# Reading a minibinder's interface with an RWD domain-containing protein

Let us begin with a glutamate. It lay on a strand of our target, an RWD domain-containing protein from Polyphaga, and in the starting model the binder both packed against it and held it with hydrogen bonds. That binder was a helical miniprotein of 63 residues, and a script chose its substitutions. Every structure and binding effect here was computed rather than measured, so any of them may be mistaken.

The target sequence, possibly one domain of the protein: MNDDKVEQINELEALSAIYGSEWHEQFEIDNCYYICVGPDVQLSVTLPLDYPSKRPPLYELLAPTLTKEQKAHISREFDEIYRTNCGSPVLFQWIEKLKEIVHLYVKEIKNTTSEEVVKEAEPPTKLLNFNIIHGTTVEDRKSIFQGHTCTIHAAQDVRDVTELLLQNKKISHATHNITAYRITTPNGNILQDCDDDGETHAGGRLLHLLQILNVVNVYVMVSRWYGGIQLGPDRFRHINNAARQVLQEANFIPKKD

The starting binder: SRERIIRVLLRFMASMDKEDKEKAEIVLRNIDHGSKEAREALEYLAENYPITYRLFKKLRRAQ

Computed backbone of the complex, before any changes:
Amino acid sequence: MNDDKVEQINELEALSAIYGSEWHEQFEIDNCYYICVGPDVQLSVTLPLDYPSKRPPLYELLAPTLTKEQKAHISREFDEIYRTNCGSPVLFQWIEKLKEIVHLYVKEIKNTTSEEVVKEAEPPTKLLNFNIIHGTTVEDRKSIFQGHTCTIHAAQDVRDVTELLLQNKKISHATHNITAYRITTPNGNILQDCDDDGETHAGGRLLHLLQILNVVNVYVMVSRWYGGIQLGPDRFRHINNAARQVLQEANFIPKKD
Amino acid sequence: SRERIIRVLLRFMASMDKEDKEKAEIVLRNIDHGSKEAREALEYLAENYPITYRLFKKLRRAQ
């Protein structure tokens, strides 16, 4: 194991300990991680094999409320931090600097206009065709679970409903957004699929619930905000309960005492 | 899988400003067949969204 790899392992362990549930692995890209800073800013990073000794992290800043000049300021601060750390890990300092800058800009936004906040609250016109129902929350050991459901009729609806839900900042910043769907086709077959979104085995279990309930033309997402305490098998019970509750509320299944 | 990459892209795009999101939508809509517009949009994104760029490249190879 080379020195850079050892430093990366130690840094990732420290960041997980410091930031807990704010620190996430992005499994779709090798050695990729992200952290949400406030409701509107996400920092994503990948660690090159020769980080920190020869190269800084590769990063992407998703910050729709920041101007190009504000993003350029953050970039210059990140560059300076790397340059002055002489090949040592930089992510803690980058994250703390980002938090400092974002908190400053959030205060400026509140002082200057409520108009921009109102714009984010406005529903997109094309999404008025989906009647999305948001369930009640389930909380256990600081983890929060919430189901979301609507009727769908085609595979494209899955993408559109997912896009609509992920426009909600709280949902898009959930630790996991587990999905499953079932659609009837004109020839009587079932088009169905699921996605764990990093909650191992959860998508398949959610899809299995839909199969047992015999519901079709249905989309379900269960959002989980990790509370810092591992729940073990109890997480599946909460996922199922959140899904069942929202399906009952949306009249896909009977509300029975 | 291809659908998981699309889902991640949709989540990232939800946190982009309007102009950049519009560019990403052009790339996604044209992912299978390409176009001059999609190529230019992807080039535009590469500078400030290098991880999103990698996701689009990975999505294209998955087809």

Our glutamate was target E60. Around it sat binder Y49, in a loop, and I51 and T52, in helix 4. Binder helix 1 lay against target Q26, E28 and L62. Each trial was made from, and compared with, the best design so far, which I will call the parent sequence.

## Trial 1: E3->P/S15->G

The pair E3->P/S15->G, both in helix 1, ranked about level with the parent sequence and was not kept. Proline gave up a salt bridge to target R159, while glycine traded packing against target L62 for a backbone hydrogen bond with A63. Binder F12 and D17 also gained contacts, so gains and losses may have cancelled.

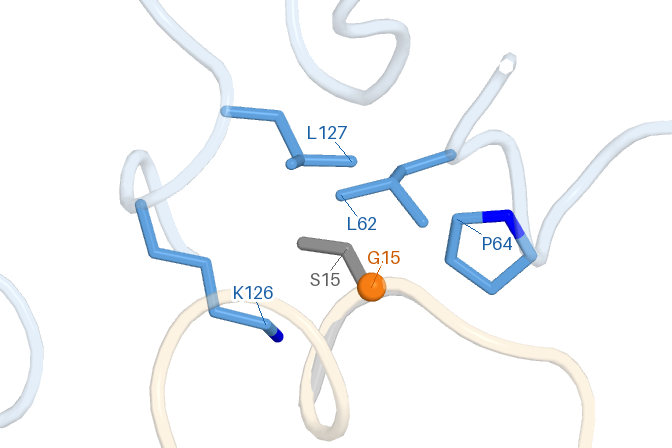
S15->G near target L62 and P64, with the old binder laid onto the new pose, the old side chain in gray, the new residue in orange and the target's residues in blue. The close-ups each come from a single predicted structure, whose polar contacts are dashed; the text goes by what most predictions agree on, which may be fewer bonds.

## Trial 2: P50->Q

P50->Q ranked far worse. The proline, at the start of helix 4, had rested against target L58, and with glutamine the binder could not be placed reliably. Proline suits the first turn of a helix and offers a compact nonpolar surface, so a flexible polar replacement probably sacrificed both advantages.

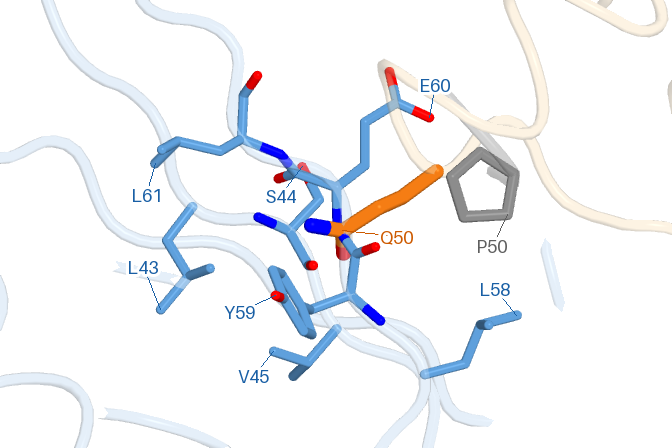
P50->Q laid onto the earlier pose, beside target L58, Y59 and E60.

## Trial 3: V8->T/S15->G/K18->R

Together, V8->T/S15->G/K18->R were predicted to stabilize the complex, and all three entered the parent sequence. Threonine has valine's branched shape but carries a hydroxyl, and in helix 1 it kept the packing against target E28 while adding a hydrogen bond. G15 only grazed target L62, A63 and P64, and position 18, in helix 2, had no lasting contact before or after. Binder F12 also gained packing against target S44 and E60. The hydrogen bond is a tempting explanation, but no substitution was tested alone.

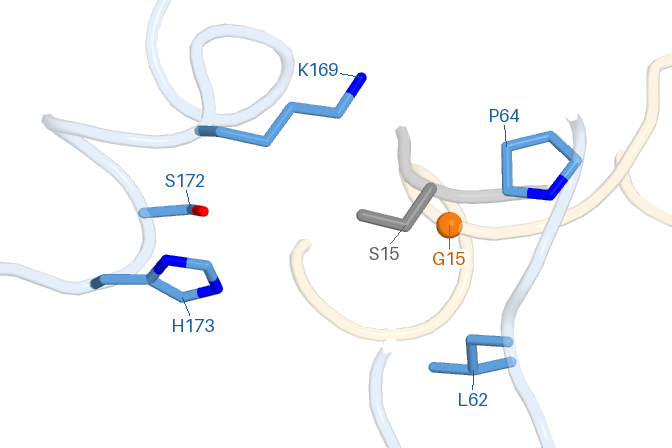
S15->G with target L62, P64, K169, S172 and H173.

## Trial 4: T8->A/F12->Y/Y49->N

The combination T8->A/F12->Y/Y49->N was far inferior by the score. In the parent sequence, T8 had bonded to target E28, F12 had covered target Q26, S44, E60 and L62, and Y49 had leaned on the last two. The variant gave no trustworthy arrangement to inspect, and this trial could not divide the blame.

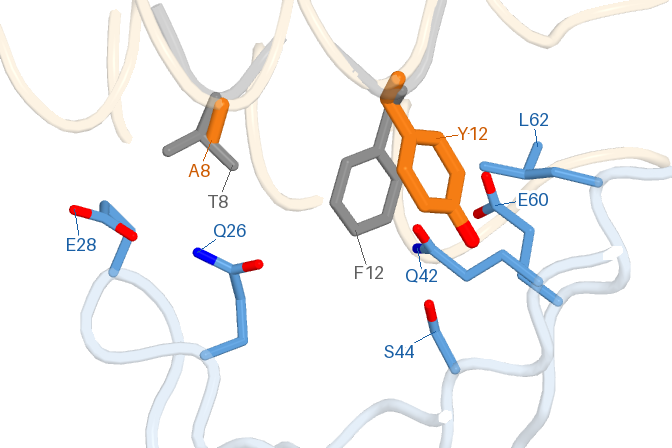
F12->Y and T8->A laid onto the earlier pose, among target Q26, E28, S44, E60 and L62.

## Trial 5: R4->L

R4->L was predicted to destabilize the complex. From helix 1, the arginine had formed salt bridges with target E28 and D197. Leucine merely brushed E28, and the binder moved. A nonpolar side chain was presumably a poor partner for these carboxylates.

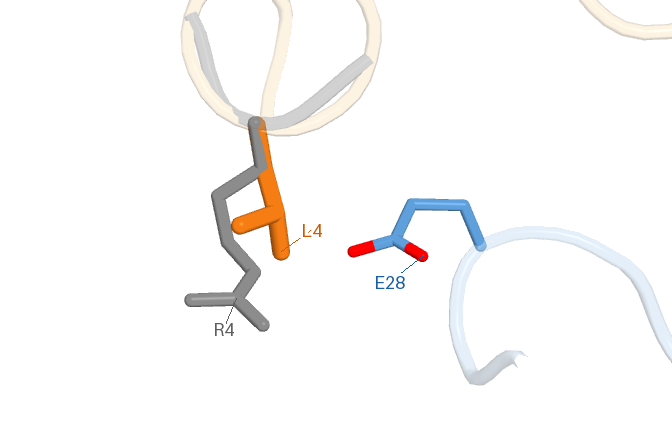
R4->L beside target E28, with the old binder laid onto the new pose.

## Trial 6: R4->K

R4->K ranked worse as well. Lysine kept the positive charge, yet it lost the same salt bridges and scarcely reached target E28. The binder shifted, and a new salt bridge from its D17 to target K71 did not make up the difference. This suggested that arginine's reach and broad guanidinium group mattered beyond charge alone.

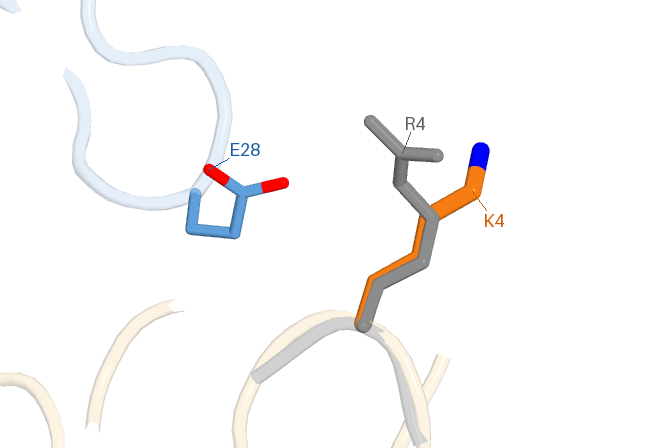
R4->K beside target E28, with the old binder laid onto the new pose.

## Trial 7: R7->K/E25->I/L55->Y

R7->K/E25->I/L55->Y was predicted to be severely damaging. Binder R7, in helix 1, had made hydrogen bonds to target N177 and T179 and salt bridges to D195 and D197. Binder E25, in helix 2, had sat near the like charge of target E163, and L55, in helix 4, against target I29. No dependable placement emerged afterwards. A disrupted polar network or crowding by tyrosine were both plausible, but any of the three could have been responsible.

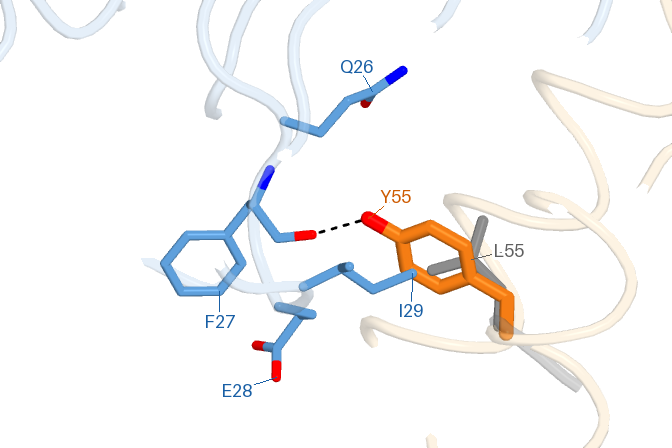
L55->Y with target Q26, F27, E28 and I29.

## Trial 8: L55->K

On its own, L55->K ranked far worse. Leucine against target I29 had been a simple pairing of nonpolar side chains, and with lysine the binder's position became uncertain. The likely cost was putting a charge where a hydrophobic surface had fitted.

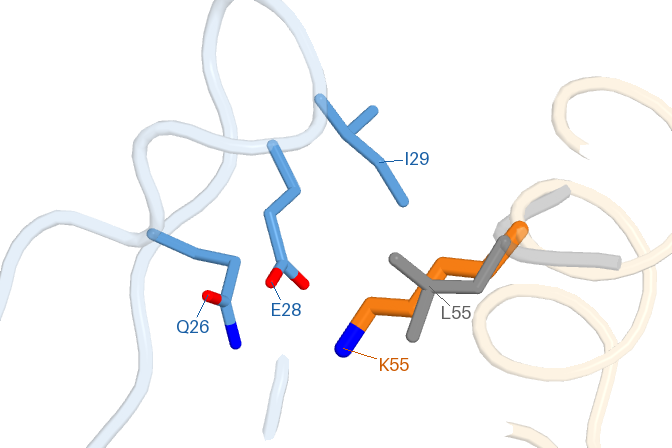
L55->K with target Q26, E28 and I29.

## Trial 9: Y49->N

The loop substitution Y49->N was inferior by the score. Asparagine still touched target E60 and even hydrogen-bonded to it, but lost the tyrosine's contact with L62. As the binder shifted, its F12 left target Q26 and its I51 left target T46, although its D17 paired with target K71. The new polar contacts apparently could not replace the packing of a broad ring.

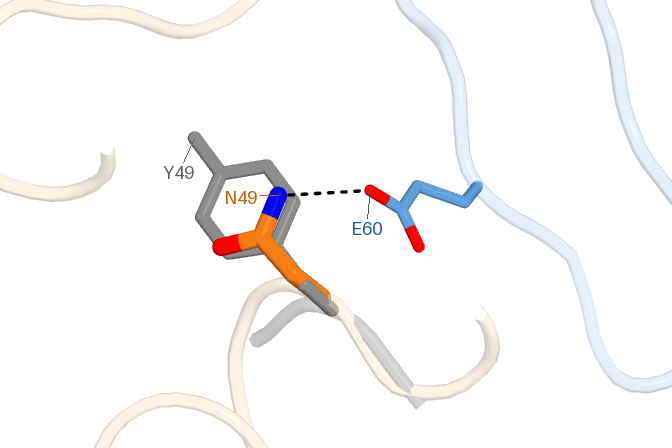
Y49->N beside target E60, with the old binder laid onto the new pose.

## Trial 10: F12->D/A14->G

F12->D/A14->G was predicted to destabilize the complex greatly. F12 had been central to the helix 1 interface, whereas A14 had only skimmed target L166 and Q167. The variant found no convincing position. Aspartate would remove the ring and bring a negative charge near target E60, and glycine could loosen the helix, but their effects were not separated.

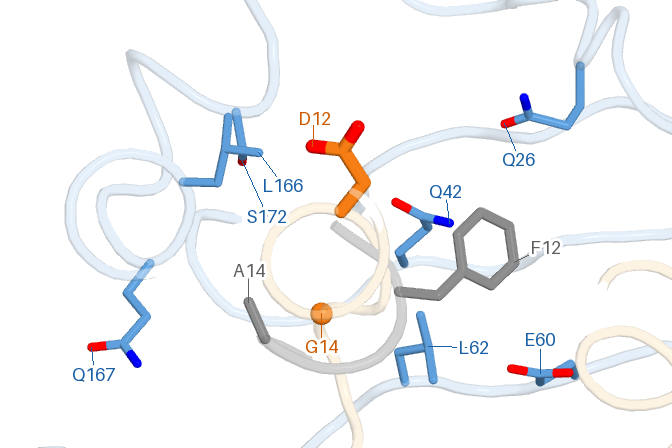
F12->D and A14->G laid onto the earlier pose, with target Q26, E60, L62, L166 and Q167.

## Trial 11: E25->L

With E25->L, the design ranked far worse. You might have expected relief, since the glutamate had been close to target E163. But leucine found no stable partner, and elsewhere binder R4 lost its salt bridge to target E28 while binder F12 lost its packing against target E60. The local contacts did not explain so large a fall.

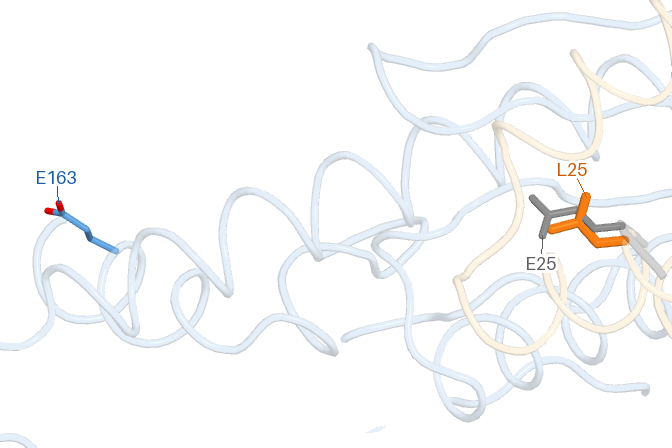
E25->L near target E163.

## Trial 12: F12->Y

F12->Y was predicted to be advantageous and joined the parent sequence. The ring still lay against target Q26, S44, E60 and L62, and the residue now hydrogen-bonded to Q26 and S44 as well. Elsewhere, binder R4 gained packing against target E28 and binder R54 against target I29, while binder I51 lost target Y59.

Tyrosine seemed to suit a patch that offered both a surface for the ring and polar partners for a hydroxyl. Recall that it had also been part of trial 4. That loss now pointed toward its companions, or toward the combination.

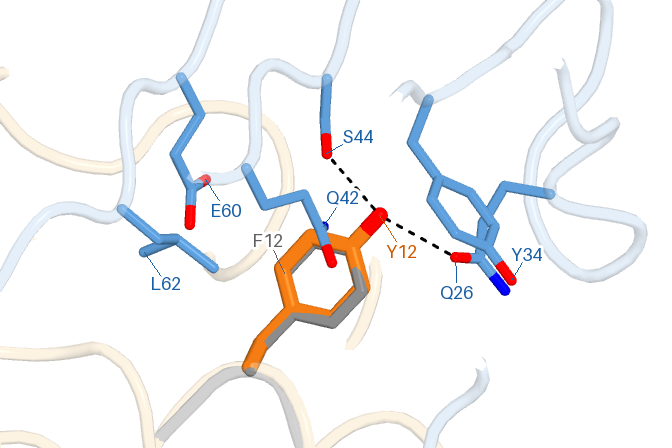
F12->Y among target Q26, S44, E60 and L62, with the old binder laid onto the new pose.

## Trial 13: R11->M/Y49->Q

R11->M/Y49->Q came out far inferior by the score. Binder R11, in helix 1, had hydrogen-bonded to target Q26 and Q42 and rested on Y34, while binder Y49 had covered target E60 and L62. The new complex was too uncertain to read. Methionine lacks arginine's hydrogen-bond donors and glutamine lacks a ring, so either loss may have contributed.

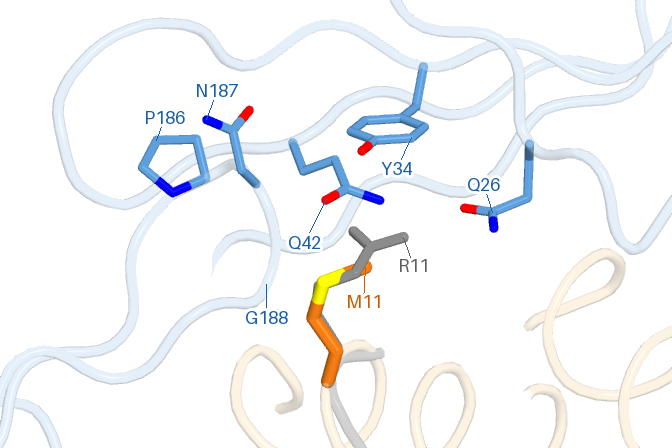
R11->M laid onto the earlier pose, near target Q26, Y34 and Q42.

## Trial 14: M13->I/R54->L

M13->I/R54->L was superior by the score, and both substitutions were carried forward. Position 13, in helix 1, made no persistent target contact with either side chain. In helix 4, leucine took over arginine's packing against target I29, and binder P50 gained contact with target E60. Leucine may have been the more natural partner for I29, though an effect of I13 within the binder could not be excluded.

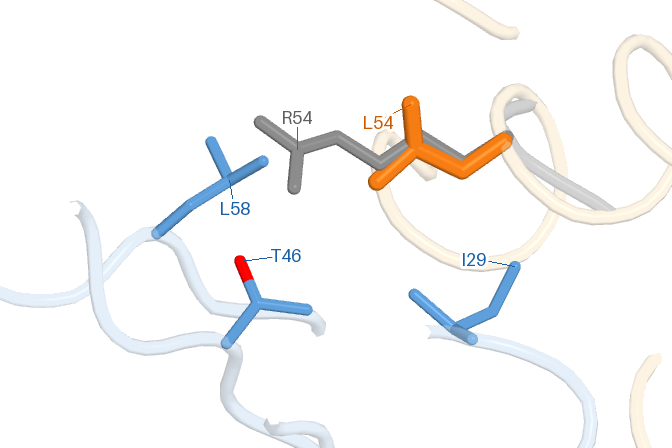
R54->L with target I29, T46 and L58, with the old binder laid onto the new pose.

## Trial 15: P50->E

P50->E was predicted to be strongly damaging. Where proline had packed against target L58 and E60, glutamate hardly met either. The binder moved, gaining contacts through its G15 and K58, but its T8 lost packing against target E28, and its R11 and Y12 each lost an interaction with target Q26. Repulsion from E60 may have contributed. Since neutral glutamine had also fared badly, however, losing proline's shape was the simpler inference.

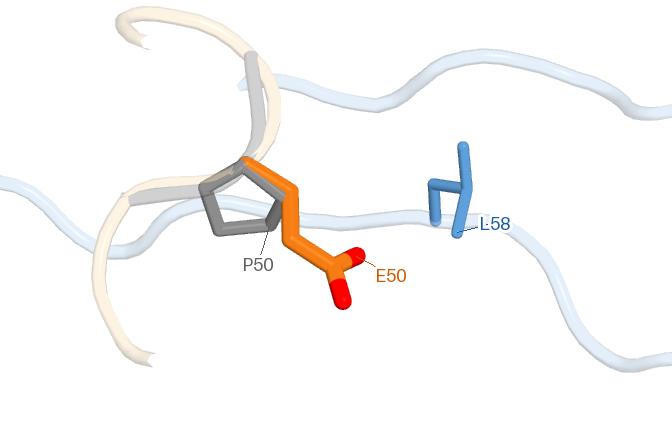
P50->E beside target L58, with the old binder laid onto the new pose.

## Trial 16: Y12->F/G15->S

Y12->F/G15->S, which restored two starting residues, ranked worse. Phenylalanine lost the hydrogen bonds to target Q26 and S44 and the packing against Q26, while serine settled against target L62. The binder shifted, and its R11, Y49 and P50 each gave up a contact. The result agreed with trial 12 on the value of the hydroxyl, but left glycine's share unresolved.

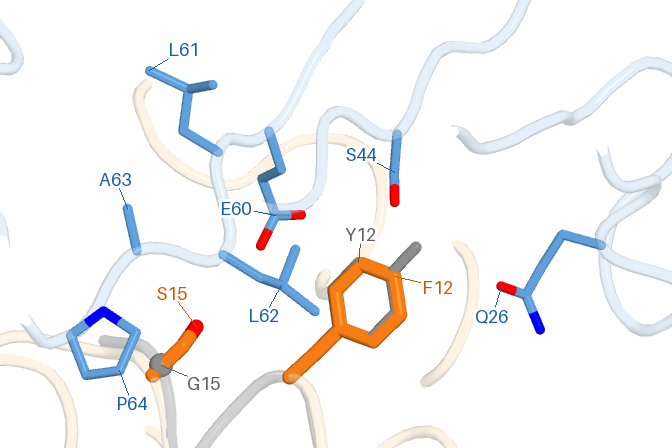
Y12->F and G15->S among target Q26, S44, E60, L62 and P64, with the old binder laid onto the new pose.

## Trial 17: R4->Q/R11->K/Y49->F

R4->Q/R11->K/Y49->F ranked far worse than the parent sequence. Glutamine only grazed target E28, where arginine had packed. Lysine lost the hydrogen bonds to target Q26 and Q42, and phenylalanine kept target E60 but not L62. The binder also moved. These modest-looking substitutions may have added up, but none could be singled out.

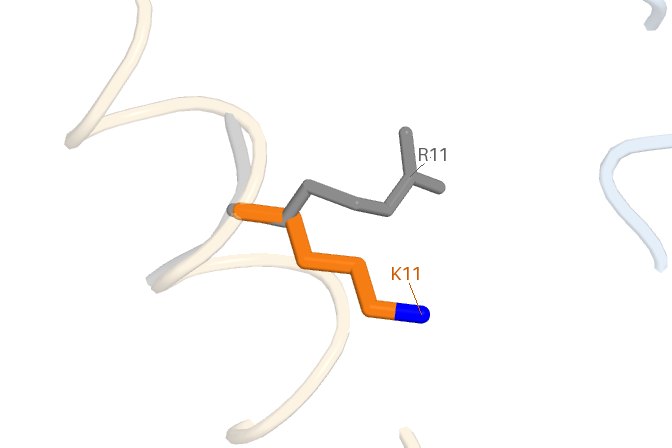
R11->K, with the old binder laid onto the new pose and no target residue near enough to draw.

## The design with V8->T/F12->Y/M13->I/S15->G/K18->R/R54->L

The best design overall came from trial 14 and included the substitutions kept in trials 3 and 12. It ranked far better than the start, and its interface was predicted with confidence.

Its sequence: SRERIIRTLLRYIAGMDREDKEKAEIVLRNIDHGSKEAREALEYLAENYPITYLLFKKLRRAQ

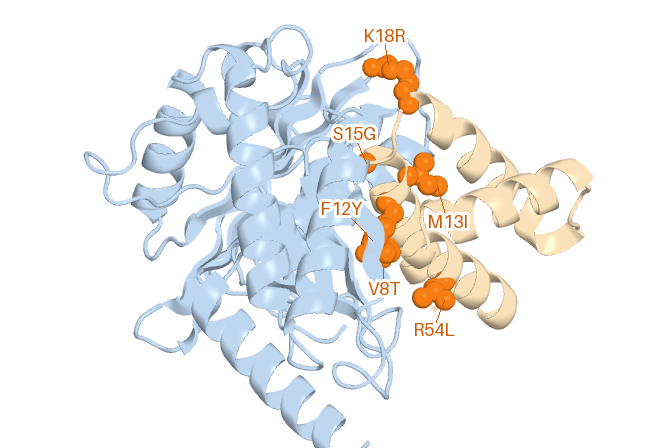
The whole final complex, with the target in pale blue, the binder in pale orange and the side chains that differ from the start as orange spheres.

So what did this target want? On binder helix 1, the predictions favored tyrosine at 12, the only gain traced to a single substitution, lying across target E60 and L62 and bonding to Q26 and S44. They preferred arginine at 4, beside target E28, to either leucine or lysine. Threonine at 8 bonded to target E28 and arginine at 11 to target Q26 and Q42, though both positions were changed only in combinations. Binder D17 and E19 added salt bridges to target K71 and K68, whose worth went untested.

Around binder helix 4, the predictions favored tyrosine at 49, proline at 50 against target L58, and leucines at 54 and 55 against target I29, with firmer evidence for 55. Binder I51 and T52, never varied, held our opening glutamate through hydrogen bonds, with I51 also packed against the target's strands.

The predictions argued against polar or charged replacements for binder P50, a charge at 55, a small amide in place of the ring at 49 and, for unclear reasons, leucine at 25. Above all, they favored keeping the aromatic and nonpolar packing on the target's strands, and adding hydrogen bonds where that packing could stay in place.